# Side-chain requirements for a minibinder against an HPt domain-containing protein

The site on this HPt domain-containing protein from Erythrobacteraceae posed a problem of mixed chemistry. Its helices presented aliphatic and aromatic side chains among charged ones, beside a strongly acidic loop, so a binder had to cover nonpolar surface while accommodating the surrounding charges.

Target sequence: MKGRPPVDDPIEEETDPELRALFEQRRQASLDAVDAALASHSIDAEQKQEIAELLHQVTGVAAYFGEADLGERCRVDERRLLQSADQQETRQLLEMLRPRLAGCETPPS

Starting sequence of the 66-residue, three-helix binder: SIYDFFNRNRRVIQRILRENRAGRRSSEAIDEVRAKIEASRRAARESGERPDGSIEFLELLLKKLQ

Computed backbone of the complex, before any changes:
């Protein structure tokens, strides 16, 4: 019982570990579905629908987990994905979305 | 607004989570959130629209607290 910091951190950053794990699992599932679609020669309507449903779930809670920018991106991209008919347009959308789901490629601060 | 069941209820949800960590719970707040979830699911089913994506998270939370 040593080295305990005396700091009272902001409560809004503390979340239930099970809810946080569920959020991270859905974020990862979205990333995995995006990667699978990008690896395909042709991205079909069922893949787009599956990704859109995963993004919808991320959108609903991302702000609570401190990822409000990710949540807004997912909301916009869900609609664009379902409206896109062009393979190249769809691929470009998913390639721009992918680093935000992955949390790499540091967003501008 | 469109992303906002979780956000509109954020203070109640945060209070429920805090009380649960303290070993206490507010049955009144839990019941109100449950009723709102049920109303949201019913409205989505009747309109053919998807319910807010946060509802599954809230149902998990409520099961933890029962």
């Amino acid at each position: 019982m040593k080295g305990r910091p005396p700091v009272d951190d902001p409560i809004e950053e503390e979340t239930d570990p099970e809810l946080r794990a569920l959020f991270e699992q859905r974020r990862q599932a979205s990333l995995d579905a995006v990667d699978a679609a990008l690896a395909s020669h042709s991205i079909d309507a069922e893949q787009k629908q599956e990704i859109a449903e995963l993004l919808h779930q991320v959108t609903g809670v991302a702000a609570y987990f401190g990822e409000a920018d990710l949540g807004e991106r997912c909301r916009v991209d869900e609609r664009r994905l379902l409206q896109s008919a062009d393979q190249q347009e769809t691929r470009q959308l998913l390639e721009m979305l992918r680093p935000r789901l992955a949390g790499c490629e540091t967003p501008p601060s | 607004s469109i992303y906002d069941f979780f956000n509109r209820n954020r203070r109640v949800i945060q209070r429920i989570l805090r009380e649960n960590r303290a070993g206490r719970r507010s049955s009144e707040a839990i019941d109100e959130v449950r009723a709102k979830i049920e109303a949201s699911r019913r409205a989505a089913r009747e309109s053919g629209e998807r319910p807010d994506g946060s509802i599954e998270f809230l149902e998990l939370l409520l099961k933890k607290l029962q």

All structures were computed, and the effect of each substitution was inferred from the predicted interface rather than measured. Substitutions were made in the binder, each time on the best design so far, termed the baseline.

## 1. N7W and K64Q

Binder N7, in helix 1, grazed target A63, while K64, in helix 3, formed salt bridges with target D16 and E18. Introduced together, N7W and K64Q boosted predicted binding, and both were carried forward.

W7 had no steady contact, and Q64 only brushed target L22 and Q25. Elsewhere, binder R21 paired with target E18, G53 hydrogen-bonded to target H56, and L61 packed against target L22. These indirect gains may have outweighed the lost salt bridges, although neither substitution could be credited alone.

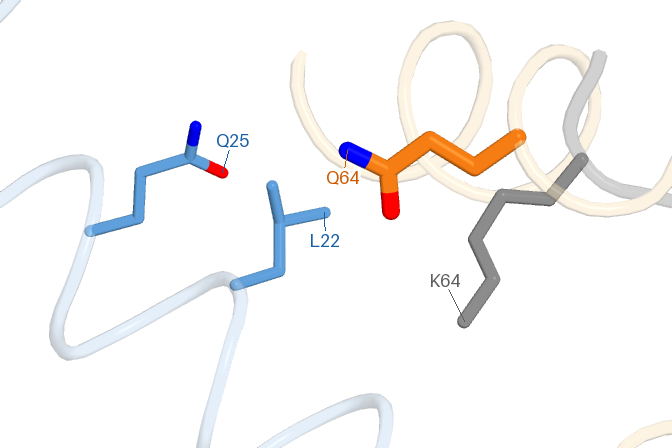
K64Q near target L22 and Q25, with the old binder laid onto the new pose (old side chain gray, new orange, target residues blue). Each close-up shows one of several predicted models, with close polar atoms joined by dashes; the text follows the consensus of the predictions, so the two can differ.

## 2. I13R

Binder I13, in helix 1, made only slight contact with target L19. I13R left the predicted hold on the target far looser, and the baseline was retained. The variant could not be placed reliably, perhaps because a long, charged side chain suited this nonpolar neighborhood poorly.

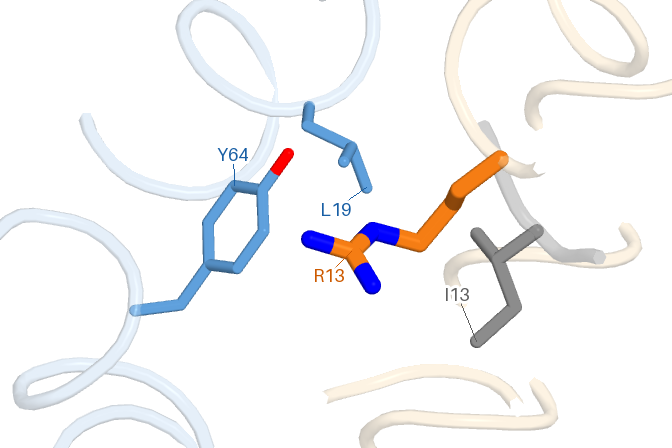
I13R near target L19 and Y64, with the variant laid onto the earlier pose.

## 3. F6L and L17W

In helix 1, binder F6 rested against target L19, V61 and Y64, and L17 against target L19. The predicted consequence of F6L with L17W was a loss in complex formation, and the pair was discarded. No dependable pose emerged, and this variant alone could not apportion the loss.

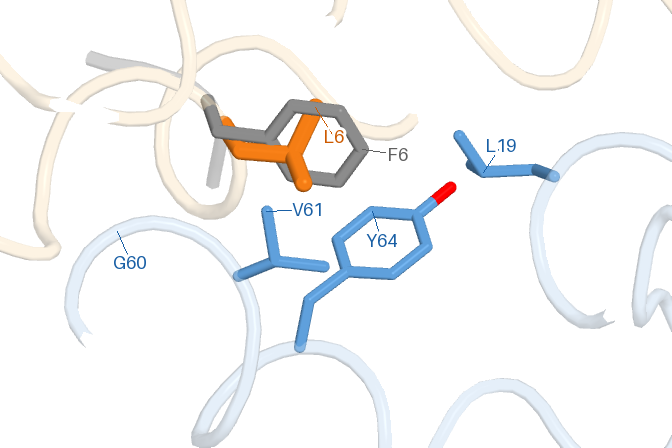
F6L beside target L19, G60, V61 and Y64.

## 4. L17Y

Binder L17, the neighbor of target L19, was next changed alone. Adding L17Y was expected to weaken binding, so leucine remained. The pose was again uncertain. Both variants with an aromatic residue here had fared worse, suggesting little room for a ring.

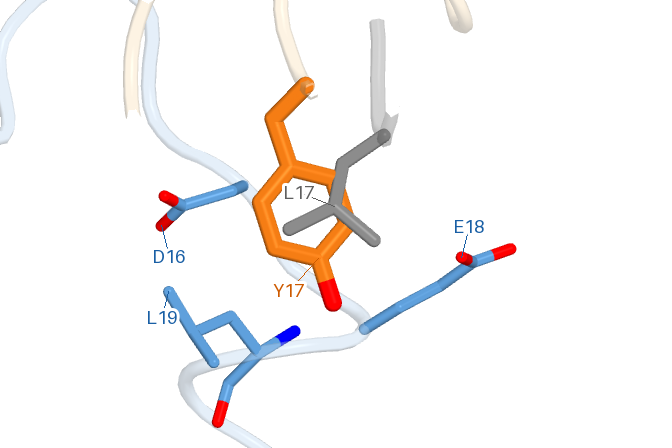
L17Y beside target D16, E18 and L19.

## 5. L60R

Binder L60, in helix 3, lay against target R26. Swapped into the baseline, L60R did not appreciably alter predicted binding and was not adopted. R60 packed against target L22 and R26, which may have offset the proximity of two positive charges. Binder F57 gained contact with target F65, while R10 and Q14 lost theirs with target Y64.

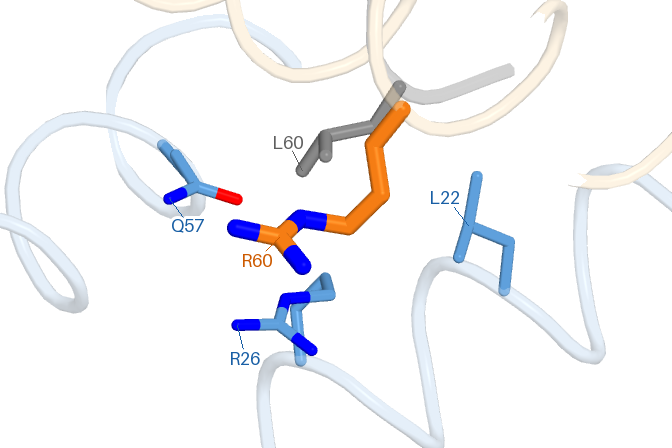
L60R near target L22, R26 and Q57.

## 6. R21K and E56L

Binder R21, in helix 1, hydrogen-bonded to the backbone of target T15, touched P17 and paired with E18. Binder E56, in helix 3, skimmed target Q57. R21K with E56L left the modelled hold much as it was, and the baseline stood.

K21 formed a salt bridge with target D16, and L56 packed against target Q57. Keeping a positive charge beside the acidic residues plausibly sufficed, although opposing effects could have cancelled.

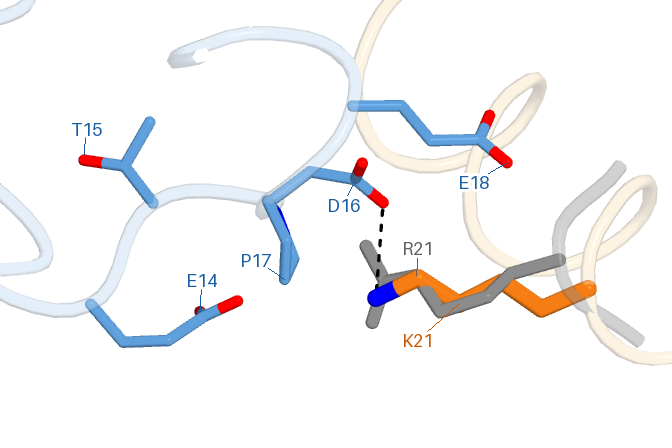
R21K beside target residues E14 to E18.

## 7. F6L

Binder F6, which contacted target L19, V61 and Y64, was now substituted alone. For F6L, the computed result was a gain in complex formation, and this variant became the baseline.

L6 still met target V61 and Y64, while binder I13 took up packing against target L19, although Q14 lost its hydrogen bond to target Y64. The smaller side chain may have let helix 1 settle more closely. This result also implicated L17W in the loss seen in variant 3.

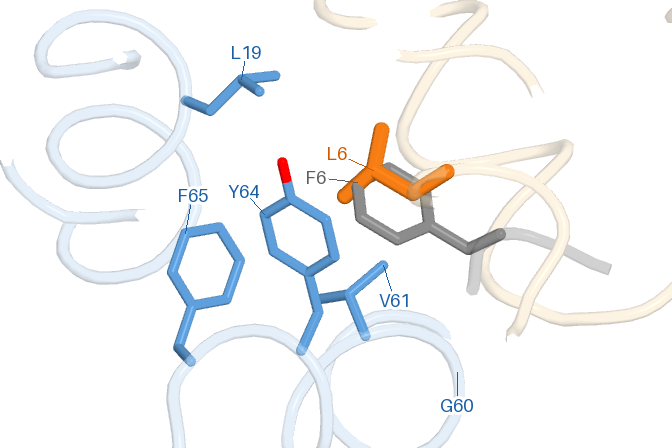
F6L among target L19, G60, V61, Y64 and F65.

## 8. S54G and L60R

In helix 3, binder S54 lightly touched target G60 and V61, and L60 packed against target R26. Adding S54G and L60R was predicted to make binding far weaker, and neither was kept.

The pose shifted, and binder I13 and L61 lost their packing against target L19 and L22, respectively. G54 remained in light contact, while R60 met target L22 and stayed near the like charge of R26. Because L60R had been tolerated on the previous baseline, glycine may have loosened the helix, but S54G was never tested alone.

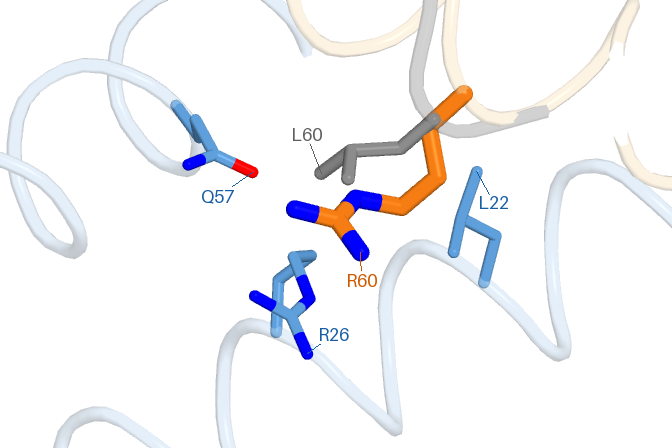
L60R near target L22, R26 and Q57.

## 9. L60E

L60E placed an acid where the binder's leucine had rested against target R26. This substitution severely impaired predicted binding and was rejected. E60 did form a salt bridge with R26, but the packing was lost. An exposed ion pair, costly to desolvate, was probably a poor exchange for nonpolar contact.

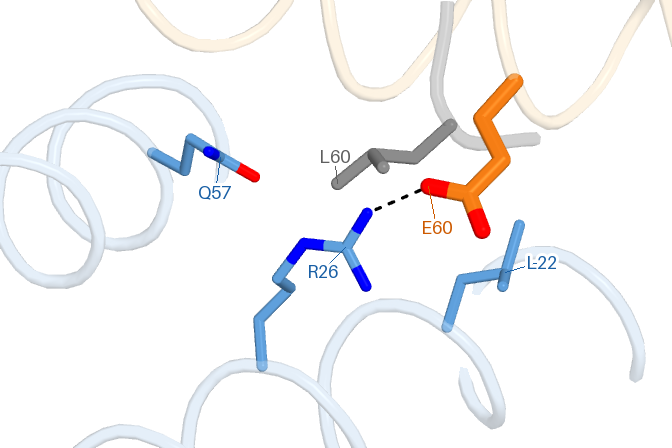
L60E near target L22, R26 and Q57.

## 10. I2P and Q14I

Binder I2, in the N-terminal loop, had no lasting target contact, while Q14, in helix 1, hydrogen-bonded to target D16. I2P with Q14I left the predicted hold far tighter, and both entered the baseline.

P2 remained out of contact, but I14 packed along target E14, T15 and D16. Binder R10 gained a salt bridge with target E14, and L17 reached target D16. Isoleucine probably helped to seat the acidic loop against helix 1, although a contribution from proline could not be excluded.

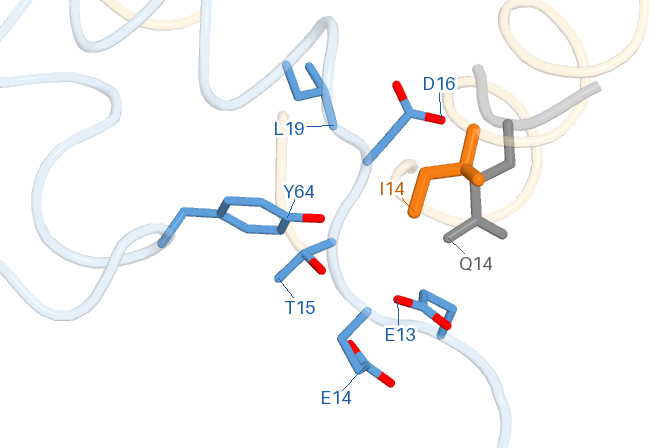
Q14I near target E13 to D16, L19 and Y64.

## 11. D4P and E28P

Binder D4, in the N-terminal loop, grazed target G60, and E28, in helix 2, lay off the interface. D4P with E28P brought a predicted loss in complex formation, so the baseline was unchanged. Neither proline held a target contact, and binder R10 lost its packing against target E14. Backbone strain from either proline was possible, but the contacts did not establish a cause.

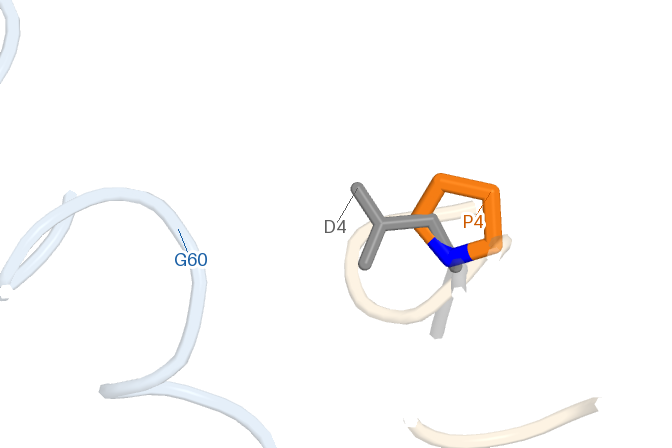
D4P near target G60.

## 12. E56Y

Binder E56 made marginal contacts with target E53, H56 and Q57. Adding E56Y was expected to make little difference to binding, and glutamate stayed. Y56 packed against target H56 and Q57, so additional contact at this polar patch apparently contributed little.

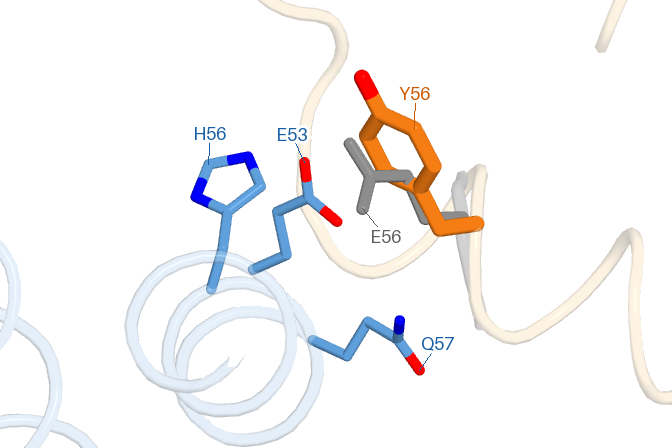
E56Y beside target E53, H56 and Q57.

## 13. E38A and E56Y

Binder E38, in helix 2, had no steady contact, and E56 again only skimmed target E53, H56 and Q57. Together, E38A and E56Y did not noticeably alter predicted binding, and neither was adopted. Y56 packed as before, A38 stayed clear of the target, and binder I14 lost contact with target D16. Comparison with variant 12 suggested that E38A was neutral.

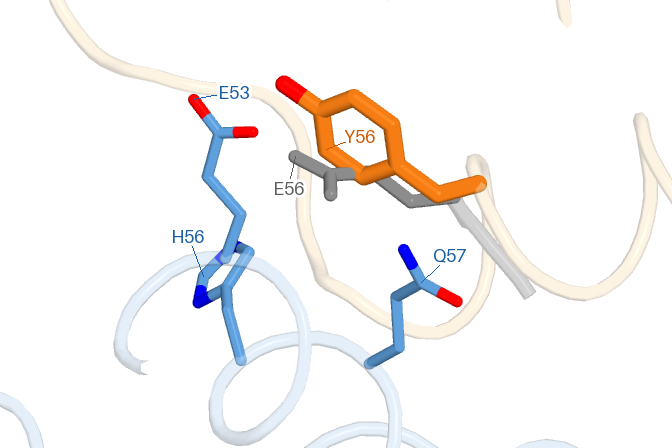
E56Y beside target E53, H56 and Q57.

## 14. L60E

Binder L60 still lay against target R26 in the newer baseline. Here L60E left the computed hold looser, and leucine was retained. E60 packed against target L22 and formed no salt bridge. Every variant that gave up packing between this position and R26 had fared worse, suggesting that this contact mattered more than complementary charge.

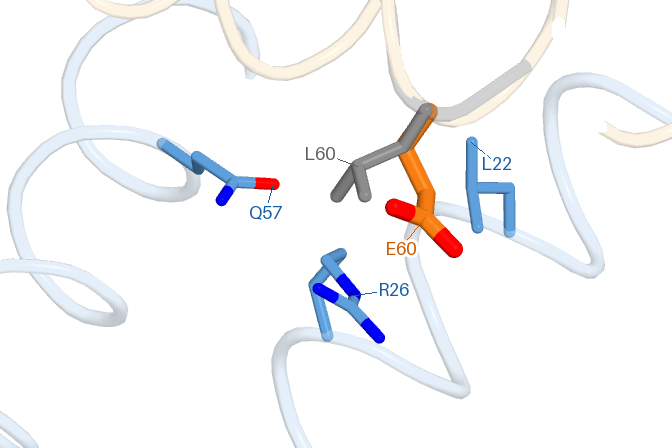
L60E near target L22, R26 and Q57.

## 15. W7K and R50H

Binder W7 by now rested on target Y64. Binder R50, in the loop before helix 3, packed against target E53 and H56 and formed a salt bridge with E78. The predicted consequence of W7K with R50H was a large loss in complex formation, and both were discarded.

K7 scarcely reached target Y64, H50 retained only target H56, and binder R10 and I14 lost contact with target E14. Losing either the aromatic contact or the salt bridge could have been responsible.

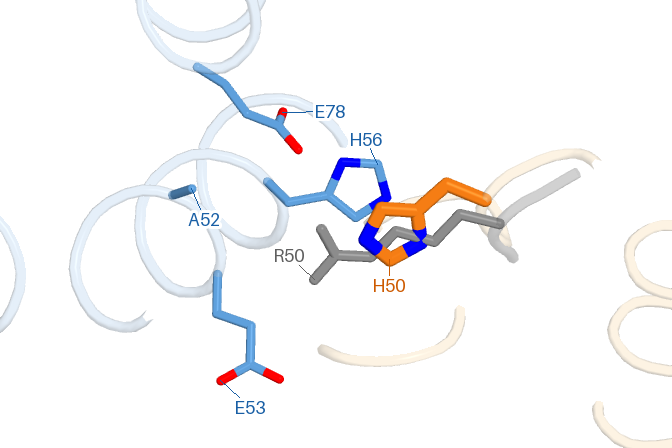
R50H near target A52, E53, H56 and E78.

## 16. Y3P

Binder Y3, in the N-terminal loop, had no persistent target contact. Adding Y3P was predicted to make binding far weaker, so tyrosine remained. P3 was likewise out of contact, and binder R10 lost its packing against target E14. So small a change in contacts did not explain the result; a disturbance of the binder's own structure was one possibility.

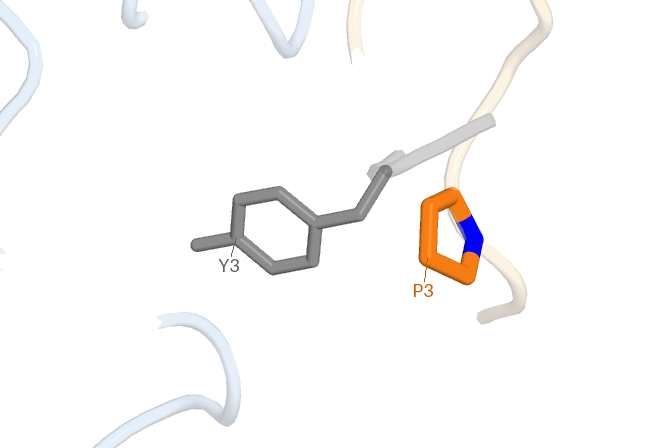
Y3P, with no target residue close enough to be drawn.

## The best design and the preferences of the site

Variant 10 was the best overall, carrying I2P, F6L, N7W, Q14I and K64Q. Its interface was confidently modelled, and its predicted binding far exceeded that of the starting design.

Final sequence: SPYDFLWRNRRVIIRILRENRAGRRSSEAIDEVRAKIEASRRAARESGERPDGSIEFLELLLKQLQ

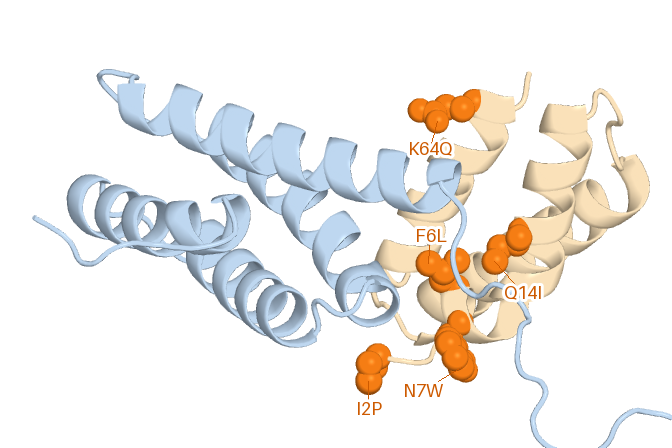
The final complex, with the target pale blue, the binder pale orange and side chains that differ from the start as orange spheres.

The predictions favored a nonpolar center. Binder L6 covered target V61 and Y64, W7 also met Y64, and L17 and L61 flanked target L19. Binder F57, never varied, contacted target L22, F23, R26, V61 and F65. Leucine was preferred to phenylalanine at binder position 6, and neither charged replacement improved on L60 against target R26.

Around this center, the favored design laid I14 along the acidic loop and matched target acids with arginines: R10 with E14, R21 with D16 and E18, and R50 with E78. The backbone at binder P51 and G53 hydrogen-bonded to target H56, while binder positions 38 and 56 tolerated change.

The predictions argued against arginine at binder position 13, aromatic rings at 17, glutamate at 60 and proline at 3. They also disfavored S54G with L60R, D4P with E28P, and W7K with R50H, although the individual contributions within these pairs remained unresolved.